# Fitting a minibinder to a DUF7683 domain

The surface our binder covers is a set of strands and the loops around them, where exposed aromatic side chains lie among small polar groups and many acidic residues. It belongs to a DUF7683 domain-containing protein from Chryseobacterium.

Here is the target sequence: MKIVRVIEEFRKEDDYLVKEYILNIDPEKILATLDDLILSDDDYPDEIYDSYFLSKSQLKKLVPFMTEGINPNMDKFIYQLSCYEDNG

And here is the starting binder, 89 residues long: GIYEGEVTVTLSDGEVVRAPVRHDPEGRSVASRATMKASSDVDEATARIKAASRELLADIPGVRVSVNPYPLDDDPDRIGLLITVKRIR

Structure prediction before any mutation:
């Protein structure tokens, strides 16, 4: 199993997933970078599989790990740290 | 297509929260939204909606449910809950 880590961009108006921004980061570096991240009860430090709401400050900390740039609009979008399984 | 279901939870203060729950059989991340009174217990709501959603989707392997609160634009008396469903171990 290969995990692709992303920032999910959801439109507040209709909850549509507009874009996924690829992150080149692993769980250890996520926790080191987002030292204020509280994992849910059913998530673990070597996994980080749940989706987590990102503040503007947290987004800025993730920029060095992004494969493309982001221009956040916190008024119109919700941003979440997330991942998906790559089967191929 | 996208599966659509609903969970309903009644909080300790009597607030009833109806939450649409969406699931993509291809495993893509999909979201739905619930709203609730801002004065109600948001931690209770998120925990119970997450648990009810996992129960609703219990037959689907690898489903993960996340529930994250956010302020609603132009409505200070209510908050939004973003319910995200995807497939991963």
């Amino acid at each position: 199993m290969k995990i692709v880590r992303v920032i999910e961009e959801f439109r507040k108006e209709d909850d549509y997933l507009v874009k996924e921004y690829i992150l080149n980061i692993d769980p250890e570096k996520i926790l080191a970078t987002l030292d204020d991240l509280i994992l849910s009860d059913d998530d673990y430090p070597d996994e980080i599989y749940d989706s987590y709401f990102l503040s503007k400050s947290q987004l800025k900390k993730l920029v060095p790990f992004m494969t493309e740039g982001i221009n956040p609009n916190m008024d119109k979008f919700i941003y979440q740290l997330s991942c998906y399984e790559d089967n191929g | 297509g996208i599966y659509e279901g609903e969970v309903t939870v009644t909080l300790s203060d009597g607030e009833v929260v109806r939450a649409p729950v969406r699931h993509d059989p291809e495993g893509r991340s999909v979201a739905s939204r619930a709203t609730m009174k801002a004065s109600s217990d948001v931690d209770e709501a998120t925990a119970r909606i997450k648990a009810a959603s996992r129960e609703l989707l219990a037959d689907i392997p690898g489903v993960r449910v996340s529930v994250n609160p956010y302020p609603l634009d132009d409505d200070p008396d209510r908050i939004g809950l973003l319910i995200t469903v995807k497939r991963i171990r």

Every structure here is computed, and every verdict rests on a prediction of the interface, not on a measured affinity.

At the start, the binder's third strand lies by target F10 and D15. Its fourth and fifth strands cover the target from Y49 to F53 and from Q80 to Y84, and its first helix faces target D42 and D50. We make each replacement on the best design so far, the baseline, and compare the two. Replacements always refer to the binder.

## 1. S66->P

With S66->P in the fourth strand, predicted binding is reduced. Serine hydrogen-bonds to the backbone of target S51, whereas proline only rests against D50 and S51. The missing bond may be the cost, or proline's poor fit to a strand. We keep serine.

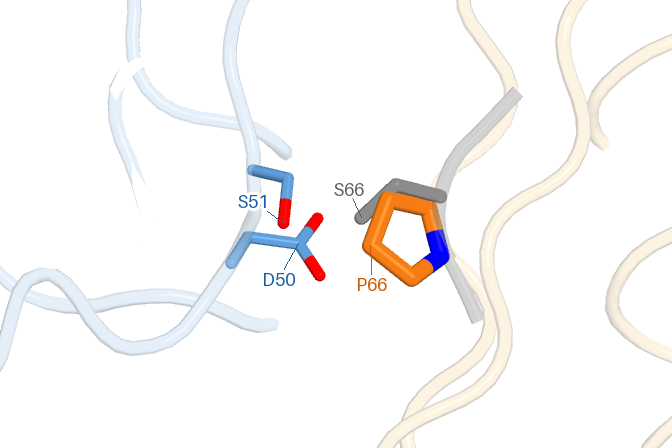
S66->P beside target D50 and S51, with the old side chain gray, the new one orange and target residues blue. Throughout, dashed lines are the polar contacts of just the one model drawn; some don't hold up in repeat predictions, and the text doesn't count them.

## 2. R33->S

We make R33->S in the third strand, and computed binding goes up. Arginine lies against target D15 without forming a salt bridge. Serine hydrogen-bonds to D15 through its side chain and its backbone, so a short donor seems to suit this carboxylate better than a long, charged one. This design becomes the baseline.

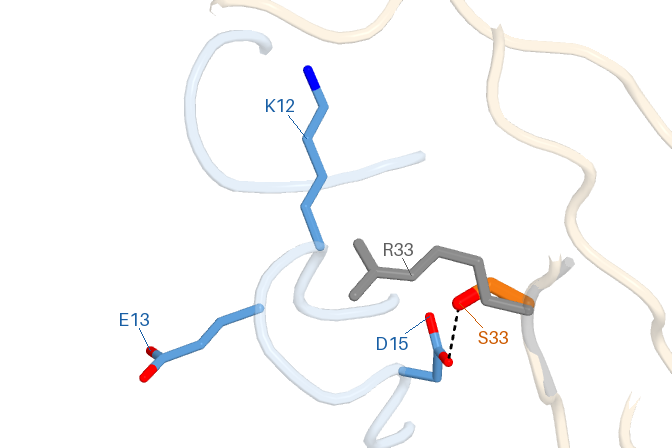
R33->S with target K12, E13 and D15.

## 3. A31->P, Y70->F and K86->R

Together, A31->P, Y70->F and K86->R are computed to be strongly unfavorable. In the third strand, proline keeps alanine's contact with target F10 and adds L17. In the fourth, phenylalanine touches target F53 and I78 as tyrosine does. In the fifth, arginine retains lysine's hydrogen bonds and adds target S51.

Elsewhere, binder S33 loses its backbone bond to target D15, and binder R64 and D73 lose salt bridges to target D50 and K12, respectively. We cannot single out a replacement to blame, and we keep none.

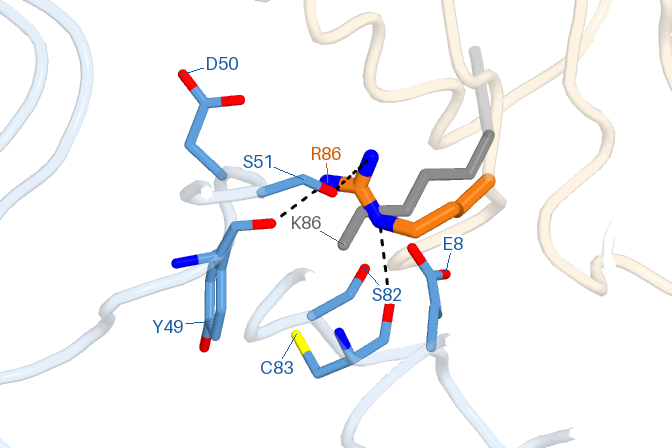
K86->R among target E8, Y49, D50, S51, S82 and C83.

## 4. A31->V

On its own, A31->V is expected to hurt a great deal. Valine keeps alanine's contact with target F10 and also reaches D15, but binder S33 loses its backbone bond to D15, and binder Y70 leaves target I78. The branched side chain probably crowds a tight spot. Alanine stays.

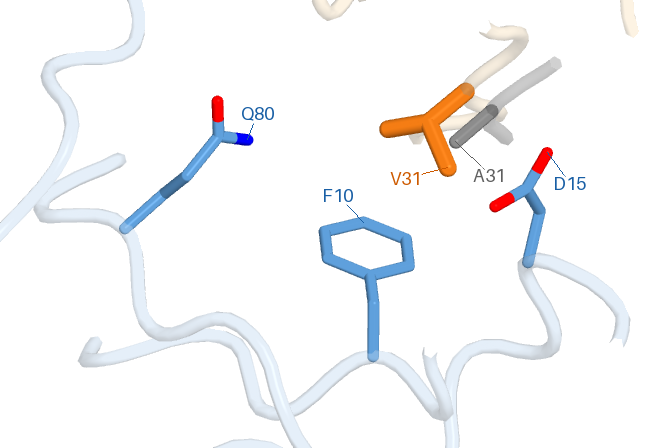
A31->V with target F10, D15 and Q80.

## 5. S33->V

Predicted binding is reduced by S33->V. Valine still touches target D15, but it has no hydroxyl to offer, and the backbone hydrogen bond disappears too. Like arginine, it makes contact without bonding, which suggests that the bonding is what matters here. The baseline keeps serine.

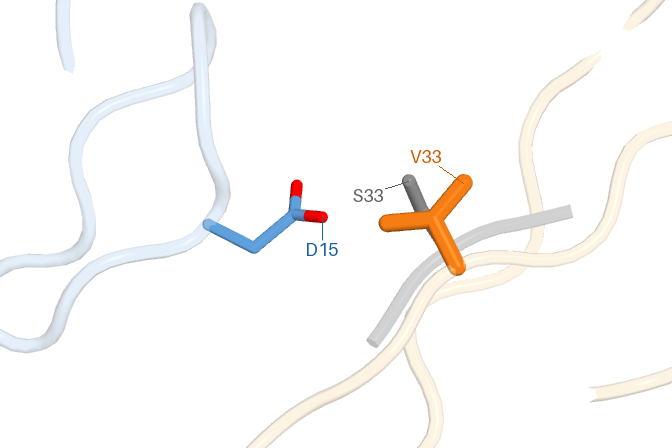
S33->V next to target D15.

## 6. I60->V

For I60->V, in a binder loop, predicted binding is improved. Neither residue makes lasting contact with the target, so the contacts do not explain the gain. An effect on the binder's own packing is possible. We carry V60 forward.

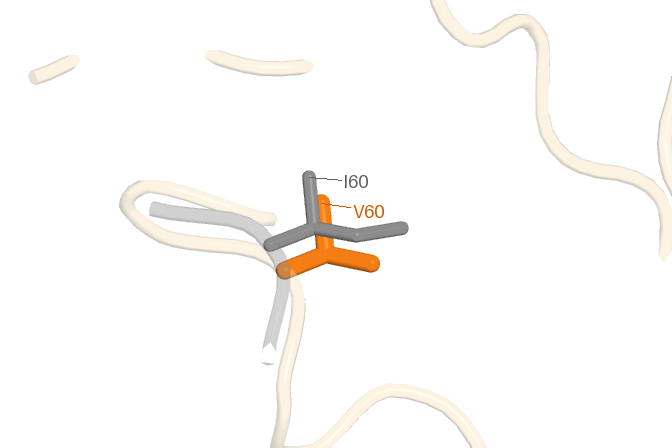
I60->V, with no target residue near enough to draw.

## 7. Y70->M

Computed binding goes down with Y70->M. In this baseline, the tyrosine lies against target K12 and I78. Methionine keeps I78 and trades K12 for F53, while binder L82 loses touch with target F10. A broad, rigid ring may fill this space better than a flexible chain, and we retain it.

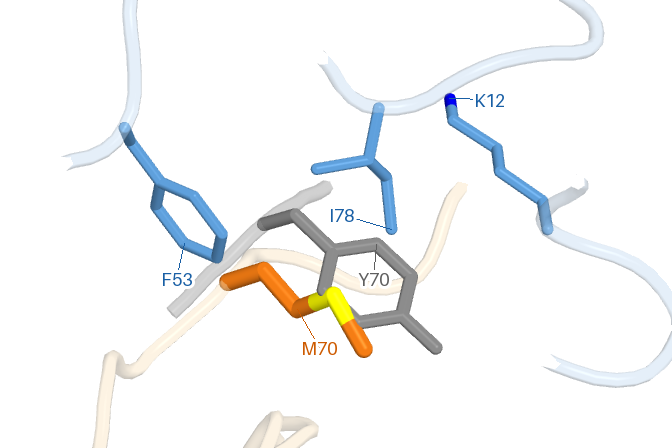
Y70->M with target K12, F53 and I78.

## 8. D73->W

The loop replacement D73->W is computed to be unfavorable. Aspartate forms a salt bridge with target K12, though it also sits near the like charge of target D75. Tryptophan removes both the attraction and the repulsion and finds no stable partner. The aspartate seems useful on balance, and it stays.

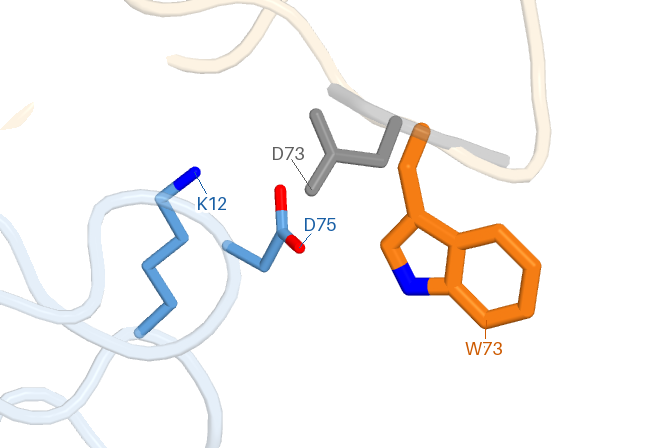
D73->W near target K12 and D75.

## 9. N68->F

N68->F, in the fourth strand, leaves predicted binding essentially unchanged. Asparagine hydrogen-bonds to target Q80 and the backbone of S51, and it touches F53. Phenylalanine keeps only the F53 contact. Perhaps aromatic packing makes up for the lost bonds, but with no clear gain, the baseline stands.

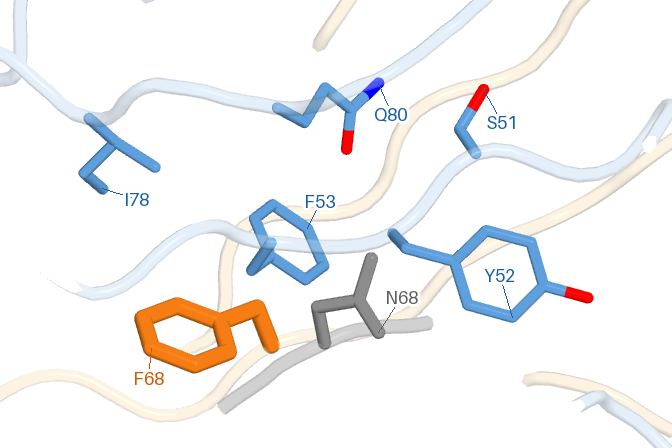
N68->F among target S51, Y52, F53, I78 and Q80.

## 10. R54->H

On the helix, R54->H is expected to hurt. Arginine forms a salt bridge with target D42, while histidine, shorter and mostly uncharged, makes no sustained contact. Binder R64 picks up a bridge to D42, apparently without making up the loss. We keep arginine.

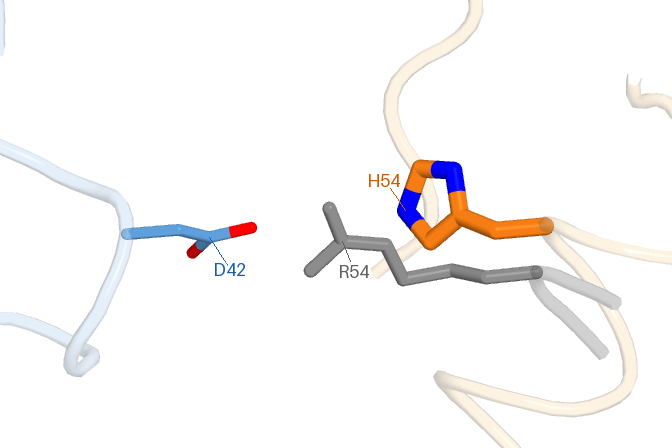
R54->H facing target D42.

## 11. D24->N, A34->V and A38->L

When D24->N, A34->V and A38->L come together, computed binding goes up. Positions 24 and 38 are in loops and 34 is in the third strand, and none holds a contact with the target before or after. Elsewhere, binder R28 gains a salt bridge to target E20 and a contact with Y84, and binder R64 gains a bridge to target D42.

The effect is presumably indirect, and we cannot credit any one replacement. All three enter the baseline.

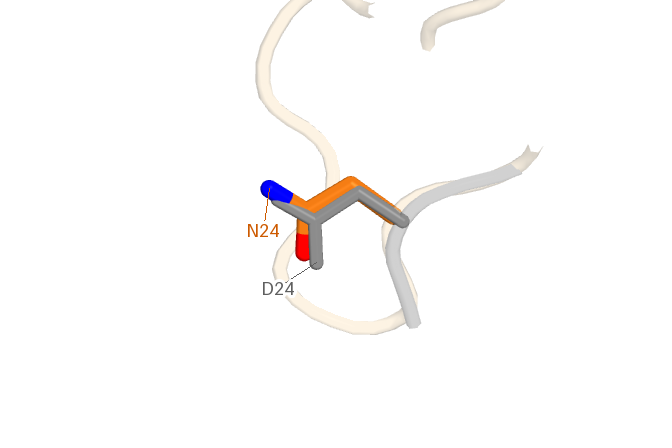
D24->N, with no target residue within drawing range.

## 12. A31->D

With A31->D, predicted binding is sharply reduced. Aspartate touches target F10 as alanine does, but it brings a charge against an aromatic ring and near the acidic D15. Binder Y70 and P71 also lose their hold on target K12. As with valine, added bulk may be the trouble, here compounded by charge. We discard it.

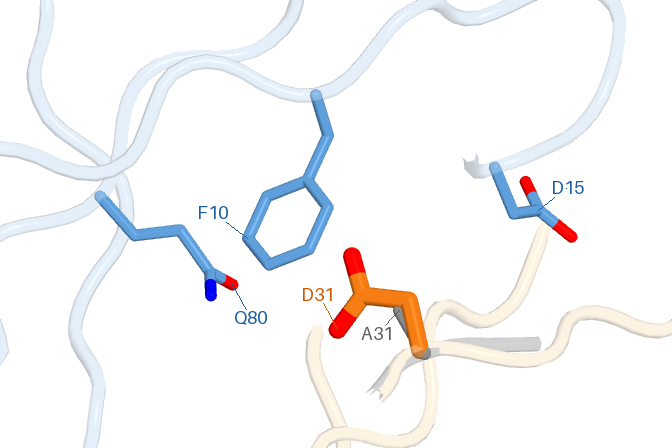
A31->D with target F10, D15 and Q80.

## 13. R54->K

Predicted binding stays about level with R54->K. Lysine preserves arginine's salt bridge to target D42. Set beside the histidine result, this suggests that the position needs reach and a positive charge, which either residue supplies. Arginine remains in the baseline.

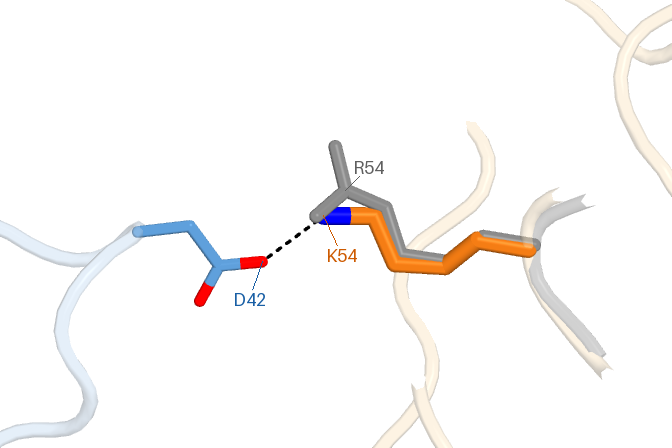
R54->K facing target D42.

## 14. N68->Q

Computed binding goes down for N68->Q. The longer amide keeps the bond to the backbone of target S51, adds a bond to that of F53 and touches Y52, but it gives up Q80. Phenylalanine also gives up Q80, at no clear cost, so that alone is no explanation. Binder P71 loses its backbone bond to target K12, hinting at a wider shift. Asparagine stays.

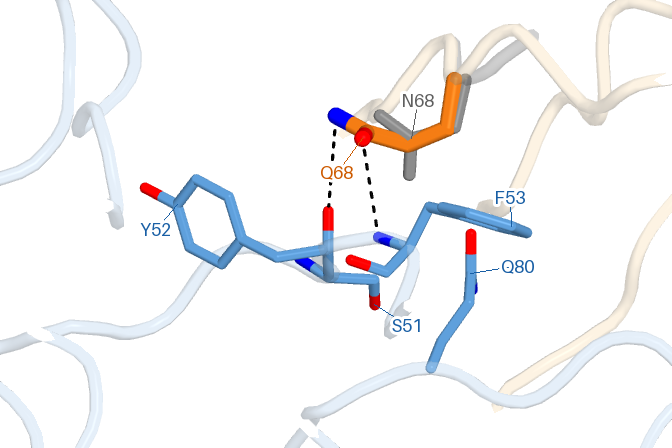
N68->Q among target S51, Y52, F53 and Q80.

## 15. S32->V

S32->V, in the third strand, is computed to be unfavorable. Both residues only graze target D15, so their own contacts tell us little. Binder L82 exchanges target D15 for Q80, and binder D73 loses contact with target D75, which may reflect a change in how the sheet sits. We retain serine.

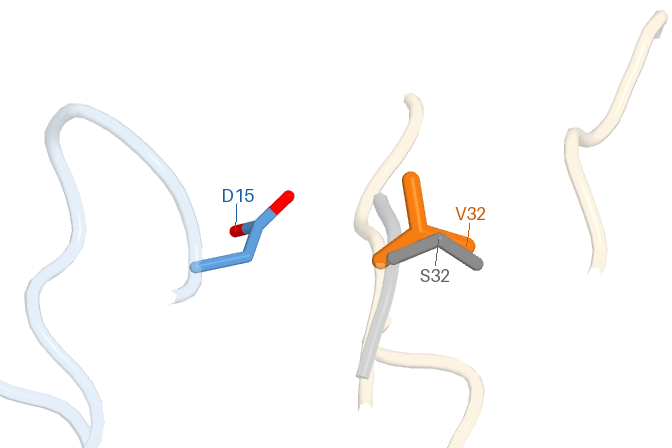
S32->V near target D15.

## 16. R28->V, L82->P and K86->I

The combination of R28->V, L82->P and K86->I is expected to hurt severely. In the baseline, the loop residue R28 pairs with target E20 and touches Y84. On the fifth strand, L82 nestles against target F10, D15 and I78, while K86 hydrogen-bonds to target S82 and the backbones of Y49 and C83.

The new design cannot be placed reliably on the target, so we have no new contacts to read. Losing the charged side chains or putting proline in a strand could each contribute. The baseline is unchanged.

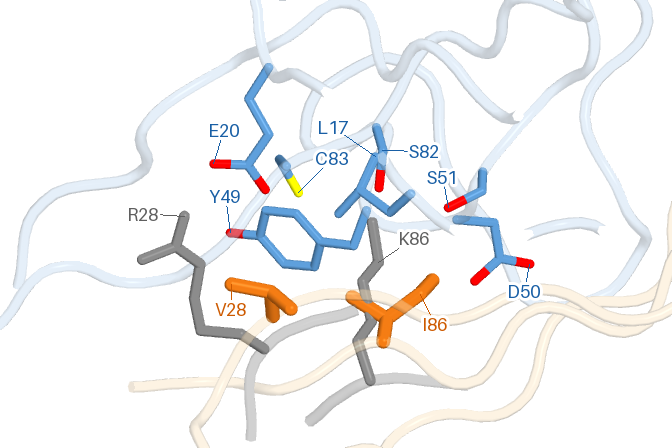
K86->I and R28->V with target L17, E20, Y49, D50, S51, S82 and C83.

## 17. A31->L

A31->L sends computed binding far down. Leucine adds target D15 to alanine's F10 contact, while binder Y70 and P71 let go of target K12. Valine, aspartate and leucine differ in chemistry, but all are larger than alanine, so lack of room is the simplest inference. We keep alanine.

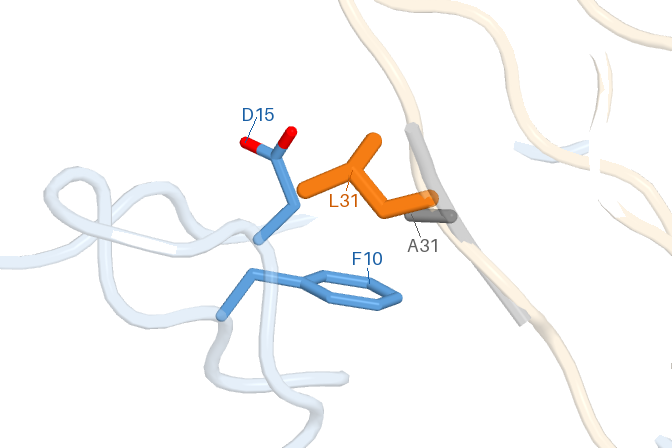
A31->L with target F10 and D15.

## 18. I88->V

After I88->V, near the binder's C-terminus, predicted binding is much the same. Isoleucine touches target I3, Y49, C83 and Y84, while the smaller valine keeps only Y49 and C83. The outer contacts appear to add little. Isoleucine remains.

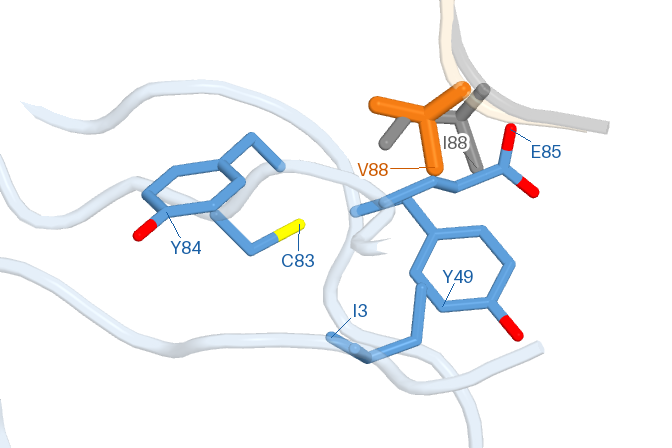
I88->V among target I3, Y49, C83, Y84 and E85.

## The resulting binder

The best design overall is design 11, which carries R33->S, I60->V, D24->N, A34->V and A38->L. Its predicted binding is greatly improved over the start, and its interface is modelled with confidence.

Its sequence is: GIYEGEVTVTLSDGEVVRAPVRHNPEGRSVASSVTMKLSSDVDEATARIKAASRELLADVPGVRVSVNPYPLDDDPDRIGLLITVKRIR

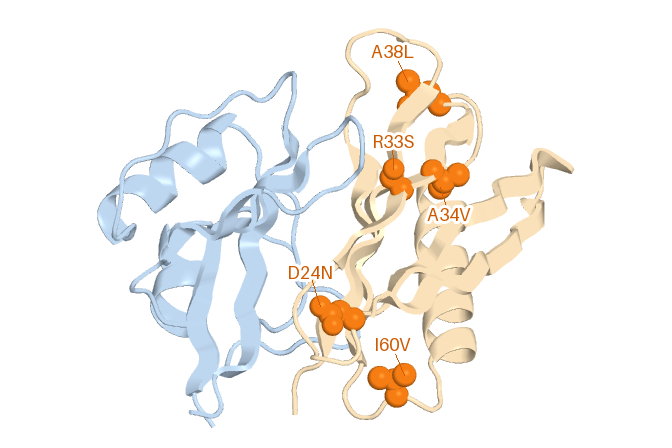
The final complex, with the target pale blue, the binder pale orange and side chains that differ from the start as orange spheres.

## What this target wants

The predictions favor a close fit along the binder's third strand, with alanine at 31 against target F10 and serine at 33 bonding to target D15. Along the fourth, they favor serine at 66 for the backbone of target S51, and tyrosine at 70 among target K12, F53 and I78. Position 68 accepts asparagine or phenylalanine beside target F53, and position 88 accepts isoleucine or valine by target Y49.

Around these, the predictions favor complementary charge: arginine or lysine at 54 for target D42, and aspartate at 73 for target K12. Binder R28, K50 and R64 also pair with target acids, while L82 supplies packing and K86 hydrogen bonds, though none of these is tested alone. Positions away from the target deserve attention too, as V60 and the group of N24, V34 and L38 show.

What the predictions disfavor most consistently is a side chain larger than alanine at 31. They also count against valine at 32 or 33, proline at 66, glutamine at 68, methionine at 70, and giving up the charge at 54 or 73. Touching more of the target does not by itself improve predicted binding.